# Designing an antibody against a DUF2188 domain-containing protein

Target sequence: MRKKNQHVTPALGGGWQVKGAGNAKATKVTKTQAEAINIAKSIAKNQKSELFIHNEGGRIRERNSYGNDSYPPKG

Starting antibody Fv, numbered sequentially along each chain: VH: EVQLVESGGGLVQPGGSLRLSCATSGFTFSSYDMSWVRQPPGKALEWLGFIQSGGDNPTTEYSASVKGRFSISRDNSQSILYLQMNTLRAEDSATYYCARVDLSLGAFDYWGQGTSVTVSS VL: DIVMTQSPSSLAVSAGEKVTMSCKSSQSLLAGDGKDYALAWYQQKPGQSPKLLIYWASDRYSGVPDRFTGSGSGTDFTLTINGVQAEDLAVYYCKQHEGDVTFGGGTKLELK

Folding the sequences together gives this model.
């Protein structure tokens, strides 16, 4: 199974979205970033992939690894 | 006072190009995602695309109807949103609106007055 | 794309009547929290740009009168105007943002 890193980003019409890397469509849209993080964290843990959390402007502000690689190991 | 003012509409021939501007004021433009929506005369609203607020290369997304022909850009220093329209067709004739995306509301909370585009030979 | 179907396309009512209009989506608009729906309603008066009325299916935007009520769940949503007034003459659009943003075809409200 190919691992897909998860991204929590602002959604196209507002709110927040959970999107696997390279997917055209979001997995889920949420009212809050915290809920999107919870969903994306569960997916990333299950797939042993990374979670990238974006700020309101779309820039990555946090990266959490749940795979075999230690990344970010001290973050 | 939040204000969005579109300009640059007009008459253009099929296959032509046009650039629309959305001048903004009354809010921190660089902090907001923005969207373009059009409305053909007497018809429904149609979402065209979106641009994220941040970065040197903010993410854009487009509806299938305009992808590859239209591009959205922004100048955060001037607080202006742009829509570049290429390869225009008669069905692109519409009033074009810019809209501000409010993330917490999950909606477009402010809209401009619109600018009219007519594609006709 | 998620298809949004509004009905009726138009209706005419007398001032003070209750108005109900429908918005249906081709797939669920349930958000990831399992309780909110990615749906908004916009009002467009003649010659004007759209204005936000309702967000997250049932929350009134600032300044929107209490006579406007959004309701519904899953794929079926309703905008209700309880006691229509002359200034409510408009076209009403629903919009989803669970996927790429799409609008319904609109419901035109006229006064008899």
């Amino acid at each position: 199974m190919r691992k897909k890193n998860q991204h929590v980003t602002p959604a196209l019409g507002g709110g927040w979205q959970v999107k696997g890397a390279g997917n055209a469509k979001a997995t889920k849209v949420t009212k809050t970033q915290a809920e999107a993080i919870n969903i994306a964290k569960s997916i990333a843990k299950n797939q042993k992939s990374e979670l990238f959390i974006h700020n309101e402007g779309g820039r990555i502000r946090e990266r959490n690894s749940y795979g075999n690689d230690s990344y970010p190991p001290k973050g | 006072e939040v204000q969005l003012v579109e300009s640059g509409g007009g008459l253009v021939q099929p296959g032509g190009s046009l650039r629309l501007s959305c001048a903004t004021s009354g809010f921190t433009f660089s902090s907001y995602d923005m969207s373009w929506v059009r409305q053909p005369p007497g018809k429904a609203l149609e979402w065209l695309g979106f641009i994220q607020s941040g970065g040197d290369n903010p993410t854009t997304e487009y509806s299938a109807s305009v992808k590859g022909r239209f591009s959205i850009s922004r100048d955060n220093s001037q607080s202006i949103l742009y829509l570049q329209m290429n390869t225009l067709r008669a069905e692109d004739s519409a009033t074009y609106y810019c809209a501000r995306v409010d993330l917490s509301l999950g909606a477009f909370d402010y809209w401009g007055q619109g600018t009219s585009v007519t594609v006709s030979s | 794309d998620i298809v949004m179907t509004q009905s009726p396309s138009s209706l005419a009512v007398s001032a003070g009547e209750k108005v109900t209009m429908s918005c249906k989506s081709s797939q669920s608009l349930l958000a990831g929290d399992g309780k909110d729906y990615a749906l908004a309603w916009y009002q467009q008066k003649p010659g004007q740009s759209p204005k936000l009325l309702i967000y997250w299916a049932s929350d009134r935007y600032s300044g929107v009168p209490d006579r406007f009520t959004g309701s519904g769940s899953g794929t079926d949503f309703t905008l209700t105007i309880n006691g229509v007034q002359a200034e409510d003459l408009a076209v009403y659009y629903c919009k989803q943002h669970e996927g790429d943003v799409t609008f319904g075809g609109g419901t035109k409200l006229e006064l008899k």

All structures and outcomes here come from computational prediction rather than measurement.

## Round 1: light-chain G32R

Light-chain Gly32, in CDR-L1, shares a backbone hydrogen bond with the target's Val29. What happens when it becomes arginine?

Result: The modelled interface deteriorates, and the starting design remains the reference. The complex cannot be placed reliably, but such a close backbone approach may leave little room for a side chain.

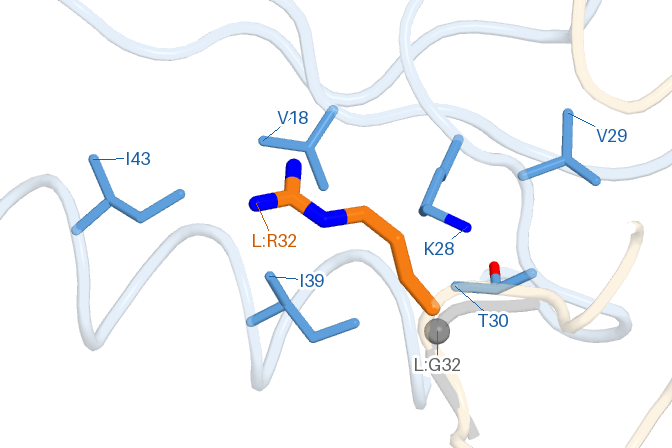
Light-chain G32R near the target's Lys28, Val29 and Thr30, with the old side chain gray, the new one orange and target residues blue. Throughout, dashed lines are the polar contacts of just the one model drawn; the text follows the consensus of the predictions, so the two can differ.

## Round 2: heavy-chain L103E and light-chain D36Y

Heavy-chain Leu103, in CDR-H3, rests against the target's Pro10, Gly14 and Glu56 and bonds backbone to backbone with Gly15. Light-chain Asp36, in CDR-L1, forms a salt bridge with the target's Lys31. How do glutamate and tyrosine compare?

Result: Predicted binding is reduced, with no trustworthy pose. Placing an acid beside the target's Glu56 could be costly, though either replacement may be responsible.

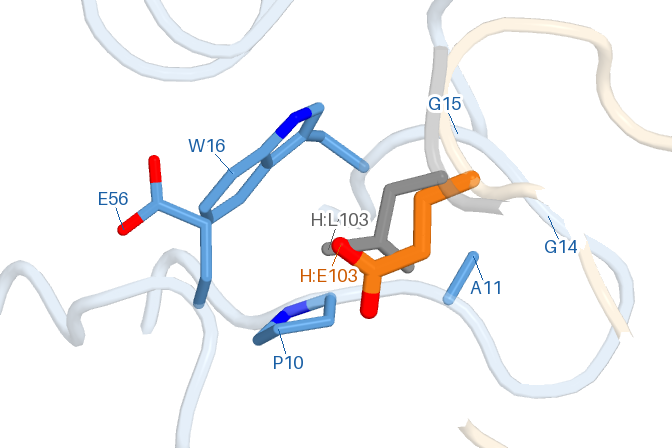
Heavy-chain L103E with the target's Pro10, Gly14, Gly15 and Glu56.

## Round 3: heavy-chain Q52G and light-chain H97L

Heavy-chain Gln52, in CDR-H2, grazes the target's Thr9, Pro10, Gly57 and Gly58. Light-chain His97, in CDR-L3, lies against the target's Gly13 and Gly14, hydrogen bonding to the latter's backbone. What do glycine and leucine do?

Result: The modelled interface improves, and both join the reference. Leu97 covers the same glycines without the hydrogen bond, while Gly52 only brushes the target's Leu12. Heavy-chain Phe50 and Val101 now reach the target's Gly13, though heavy-chain Gly54 and Ala107 lose backbone bonds. Closer nonpolar packing may explain the gain, but neither replacement can be credited alone.

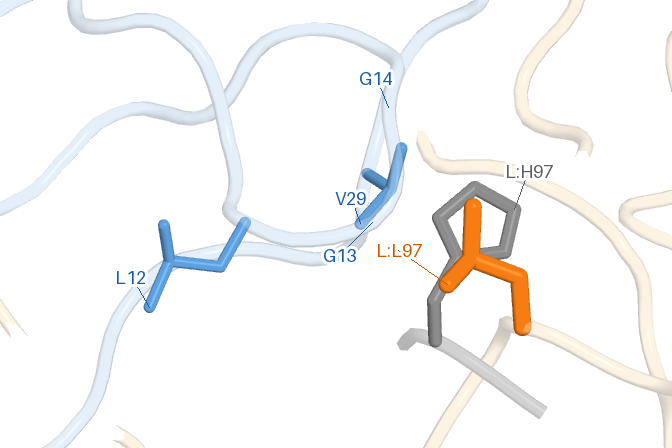
Light-chain H97L with the target's Leu12, Gly13, Gly14 and Val29.

## Round 4: heavy-chain D33N

Heavy-chain Asp33, in CDR-H1, sits against the target's Leu12. Does swapping the acid for its amide matter?

Result: This design is predicted to bind far more tightly and becomes the reference. Asn33 hydrogen bonds to the backbone of the target's Glu56, and heavy-chain Ala107 regains its bond with the target's Gly13. Asparagine probably suits this spot because it can donate a hydrogen bond and brings no negative charge toward Glu56.

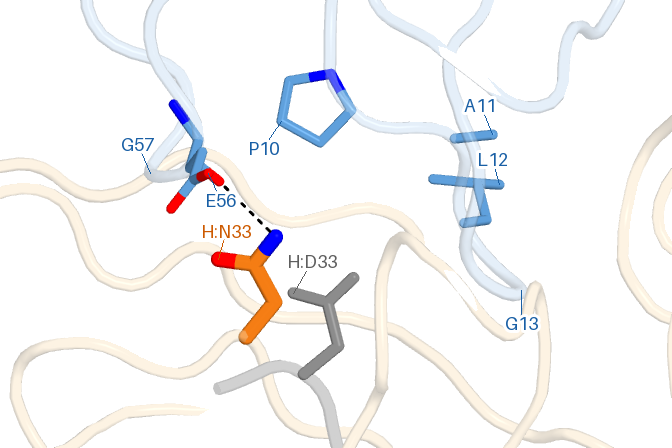
Heavy-chain D33N with the target's Leu12, Glu56 and Gly57.

## Round 5: heavy-chain G55A and light-chain D36N

Heavy-chain Gly55, in CDR-H2, skims the target's Arg59, while light-chain Asp36 pairs with the target's Lys31. What follows from alanine and asparagine here?

Result: Predicted binding is essentially unchanged, so the reference stays. Ala55 makes no lasting contact, and Asn36 touches Lys31 without a salt bridge, suggesting that the charge pair contributes little.

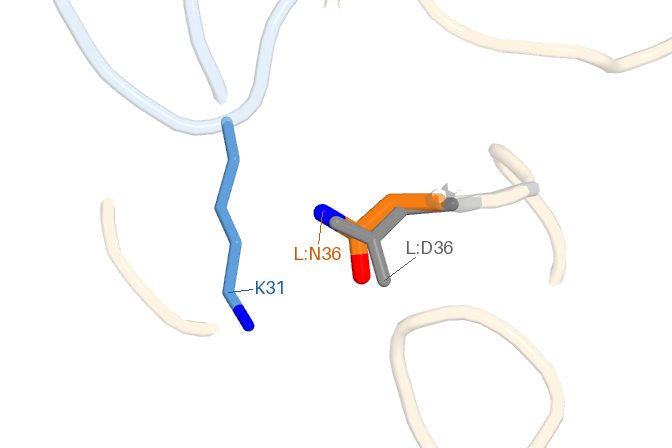
Light-chain D36N beside the target's Lys31.

## Round 6: heavy-chain N33Y

Heavy-chain Asn33 bonds to the backbone of the target's Glu56. How does tyrosine fare in its place?

Result: The replacement is predicted to diminish binding sharply and is dropped. The pose is too uncertain to read, but the ring is probably too bulky to reproduce asparagine's short hydrogen bond.

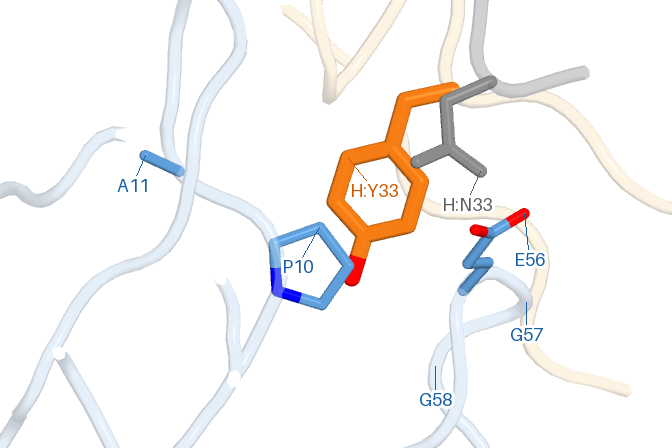
Heavy-chain N33Y with the target's Pro10, Glu56 and Gly57.

## Round 7: heavy-chain G52L

Heavy-chain Gly52 makes only glancing contact with the target's Gly57. What does adding a leucine side chain do?

Result: The design is predicted to bind more weakly and is set aside. Leu52 does settle against the target's Pro10 and Gly57, so the contacts don't explain the decline. This position may simply favor glycine's small size or flexibility.

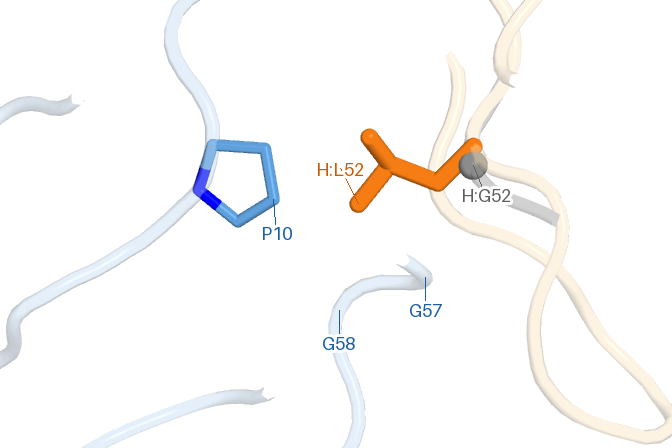
Heavy-chain G52L with the target's Pro10, Gly57 and Gly58.

## Round 8: light-chain E98Y

Light-chain Glu98, in CDR-L3, forms a salt bridge with the target's Lys28 and touches Val29. How does an aromatic ring compare?

Result: Tyrosine is predicted to boost binding and enters the reference. It lies along the target's Ala26, Lys28 and Val29, bonds backbone to backbone with Ala26, and hydrogen bonds to Val29's backbone. This broader fit along the strand likely outweighs the lost salt bridges, its own and that of light-chain Asp59 with the target's Lys31.

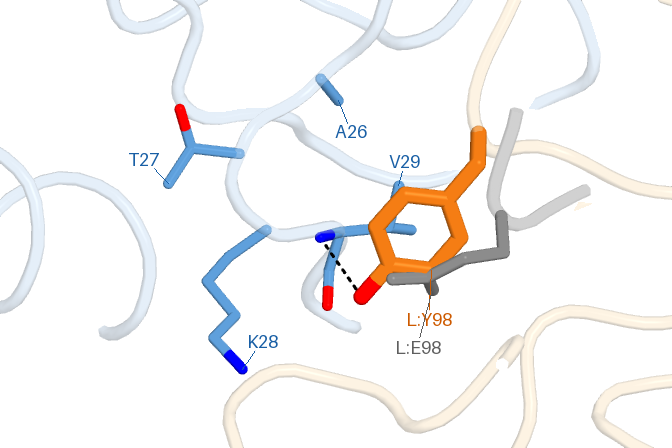
Light-chain E98Y with the target's Ala26, Thr27, Lys28 and Val29.

## Round 9: light-chain D36E and G99Y

Light-chain Asp36 pairs with the target's Lys31, and light-chain Gly99, in CDR-L3, lightly contacts the target's Leu12 and Ala24. What happens when both grow?

Result: The modelled interface deteriorates greatly, and neither is kept. Glu36 touches Lys31 but forms no salt bridge. Tyr99 meets the target's Lys25 and Ala26, while light-chain Ile2 loses Lys25. The ring may displace its neighbors, though the two effects cannot be separated.

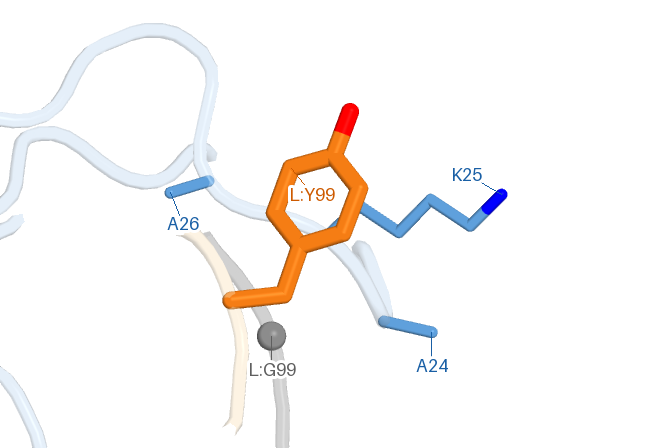
Light-chain G99Y with the target's Ala24, Lys25 and Ala26.

## Round 10: heavy-chain P58A and light-chain D36P

Heavy-chain Pro58, in CDR-H2, is at the fringe of the target's Arg59, and light-chain Asp36 still pairs with the target's Lys31. What comes of removing one proline and adding another?

Result: Predicted binding is greatly reduced, and the reference stands. Pro36 stays against Lys31 and Ala58 has no stable contact. The pose moves, and heavy-chain Asn33 trades the target's Glu56 for Leu12. Either replacement could have reshaped its loop.

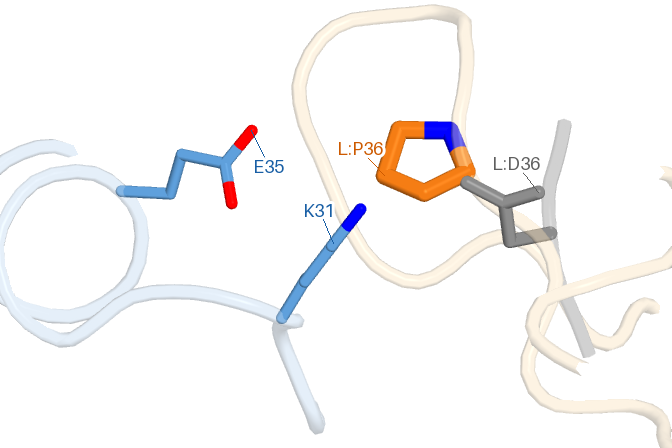
Light-chain D36P with the target's Lys31 and Glu35.

## Round 11: light-chain D36S

This time light-chain Asp36, the partner of the target's Lys31, changes alone. How does serine perform?

Result: The modelled interface is about as good as before, and aspartate stays. Ser36 hydrogen bonds to Lys31, so a small, neutral polar residue appears sufficient.

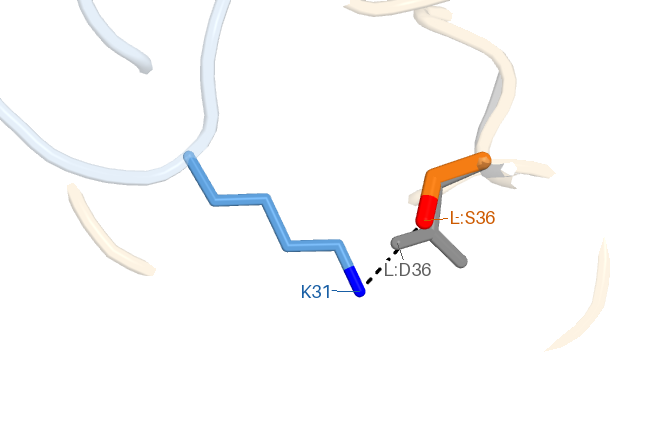
Light-chain D36S beside the target's Lys31.

## Round 12: light-chain V101R

Light-chain Val101, in CDR-L3, nestles against the target's Leu12. What does arginine do there?

Result: The variant is predicted to bind much more weakly and is discarded. Arg101 finds no consistent partner, heavy-chain Trp47 loses the target's Leu12, and heavy-chain Asn33 lets go of the target's Glu56. A long, charged side chain probably disrupts the hydrophobic pocket around Leu12.

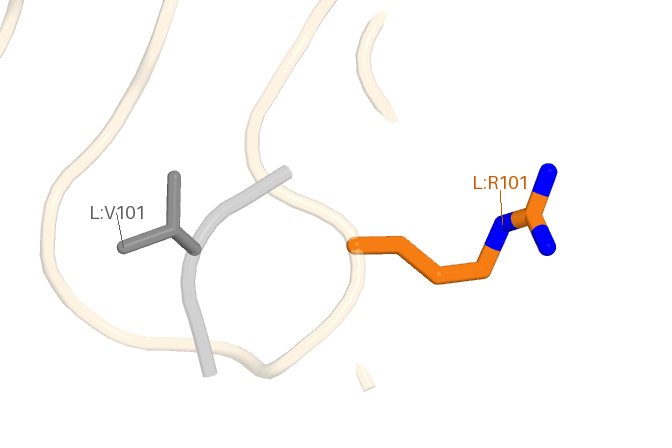
Light-chain V101R, with the earlier binder overlaid on the new pose and no target residue near enough to draw.

## Round 13: heavy-chain L103F

Heavy-chain Leu103 now contacts the target's Pro10, Trp16 and Glu56 and keeps its backbone bond with Gly15. What is the effect of a larger hydrophobic residue?

Result: Phenylalanine is predicted to diminish binding substantially, so leucine stays. Phe103 retains the backbone bond and touches the target's Pro10, Gly14, Gly15 and Trp16. However, the antibody repositions, and both this residue and heavy-chain Asn33 lose the target's Glu56. Shape seems to matter here as well as hydrophobicity.

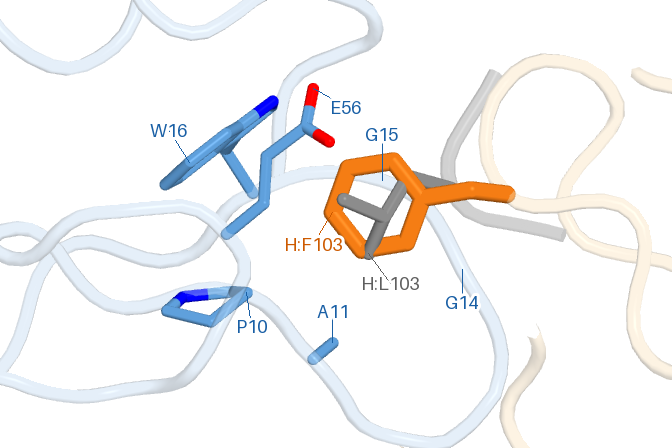
Heavy-chain L103F with the target's Pro10, Gly15, Trp16 and Glu56.

## Round 14: heavy-chain G52Q and L103P

Heavy-chain Gly52 lies just within reach of the target's Gly57, and heavy-chain Leu103 sits among the target's Pro10, Trp16 and Glu56. How does the original glutamine fare alongside a proline?

Result: Predicted binding is reduced by a wide margin, and the pair is dropped. Gln52 touches the target's Leu12 and bonds to Gly57's backbone. Pro103 keeps only the backbone bond to the target's Gly15, and heavy-chain Asn33 again loses its Glu56 partner. Both replacements may contribute.

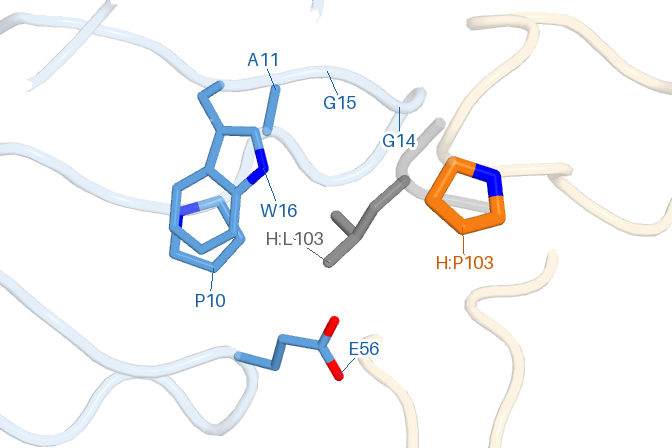
Heavy-chain L103P with the target's Pro10, Gly15, Trp16 and Glu56.

## Round 15: heavy-chain G106R

Heavy-chain Gly106, in CDR-H3, loosely borders the target's Gly13, Gly14 and Gly15. What happens with arginine?

Result: The modelled interface deteriorates severely, and glycine stays. No dependable pose emerges, but a large side chain plausibly blocks the approach to this glycine-rich turn.

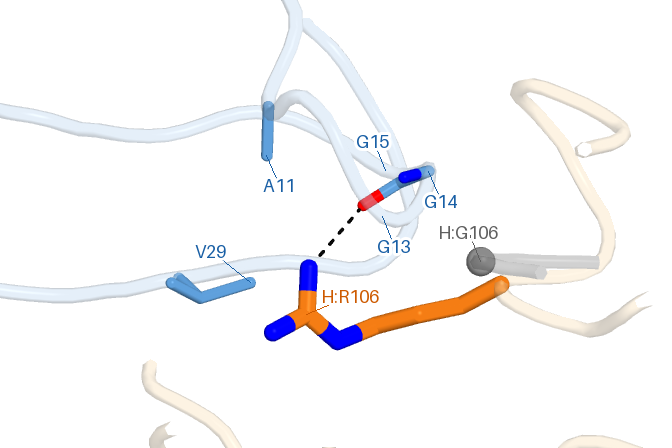
Heavy-chain G106R with the target's Gly13, Gly14 and Gly15.

## The final design

The best design is the reference from round 8, carrying heavy-chain D33N and Q52G and light-chain H97L and E98Y. Its interface is modelled confidently, and it is predicted to bind far more tightly than the starting antibody.

Final sequence: VH: EVQLVESGGGLVQPGGSLRLSCATSGFTFSSYNMSWVRQPPGKALEWLGFIGSGGDNPTTEYSASVKGRFSISRDNSQSILYLQMNTLRAEDSATYYCARVDLSLGAFDYWGQGTSVTVSS VL: DIVMTQSPSSLAVSAGEKVTMSCKSSQSLLAGDGKDYALAWYQQKPGQSPKLLIYWASDRYSGVPDRFTGSGSGTDFTLTINGVQAEDLAVYYCKQLYGDVTFGGGTKLELK

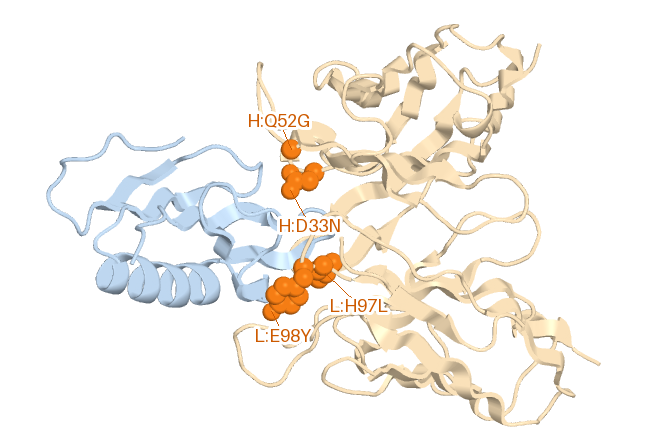
The final complex, with the target pale blue, the antibody pale orange and side chains that differ from the start as orange spheres.

## What this target wants

The predictions favor a close, largely nonpolar fit around the target's Leu12 and the glycines after it. Heavy-chain Trp47 and Phe50 and light-chain Val101 surround Leu12, while heavy-chain Phe108 and light-chain Leu97 cover Gly13. Heavy-chain position 103 does best with leucine, fitted against the target's Pro10, Trp16 and Glu56.

On either side, the models prefer hydrogen bonds to the target's backbone: from a compact neutral amide at heavy-chain 33 to Glu56, and from tyrosine at light-chain 98 to Ala26 and Val29. Salt bridges to the target's lysines look dispensable, and serine serves about as well as aspartate at light-chain 36.

The predictions argue against bulk at heavy-chain Gly52 and Gly106, light-chain Gly32 and, less certainly, light-chain Gly99. They also disfavor rings at heavy-chain 33 and 103, acids near the target's Glu56, and arginine in the pocket that holds its Leu12.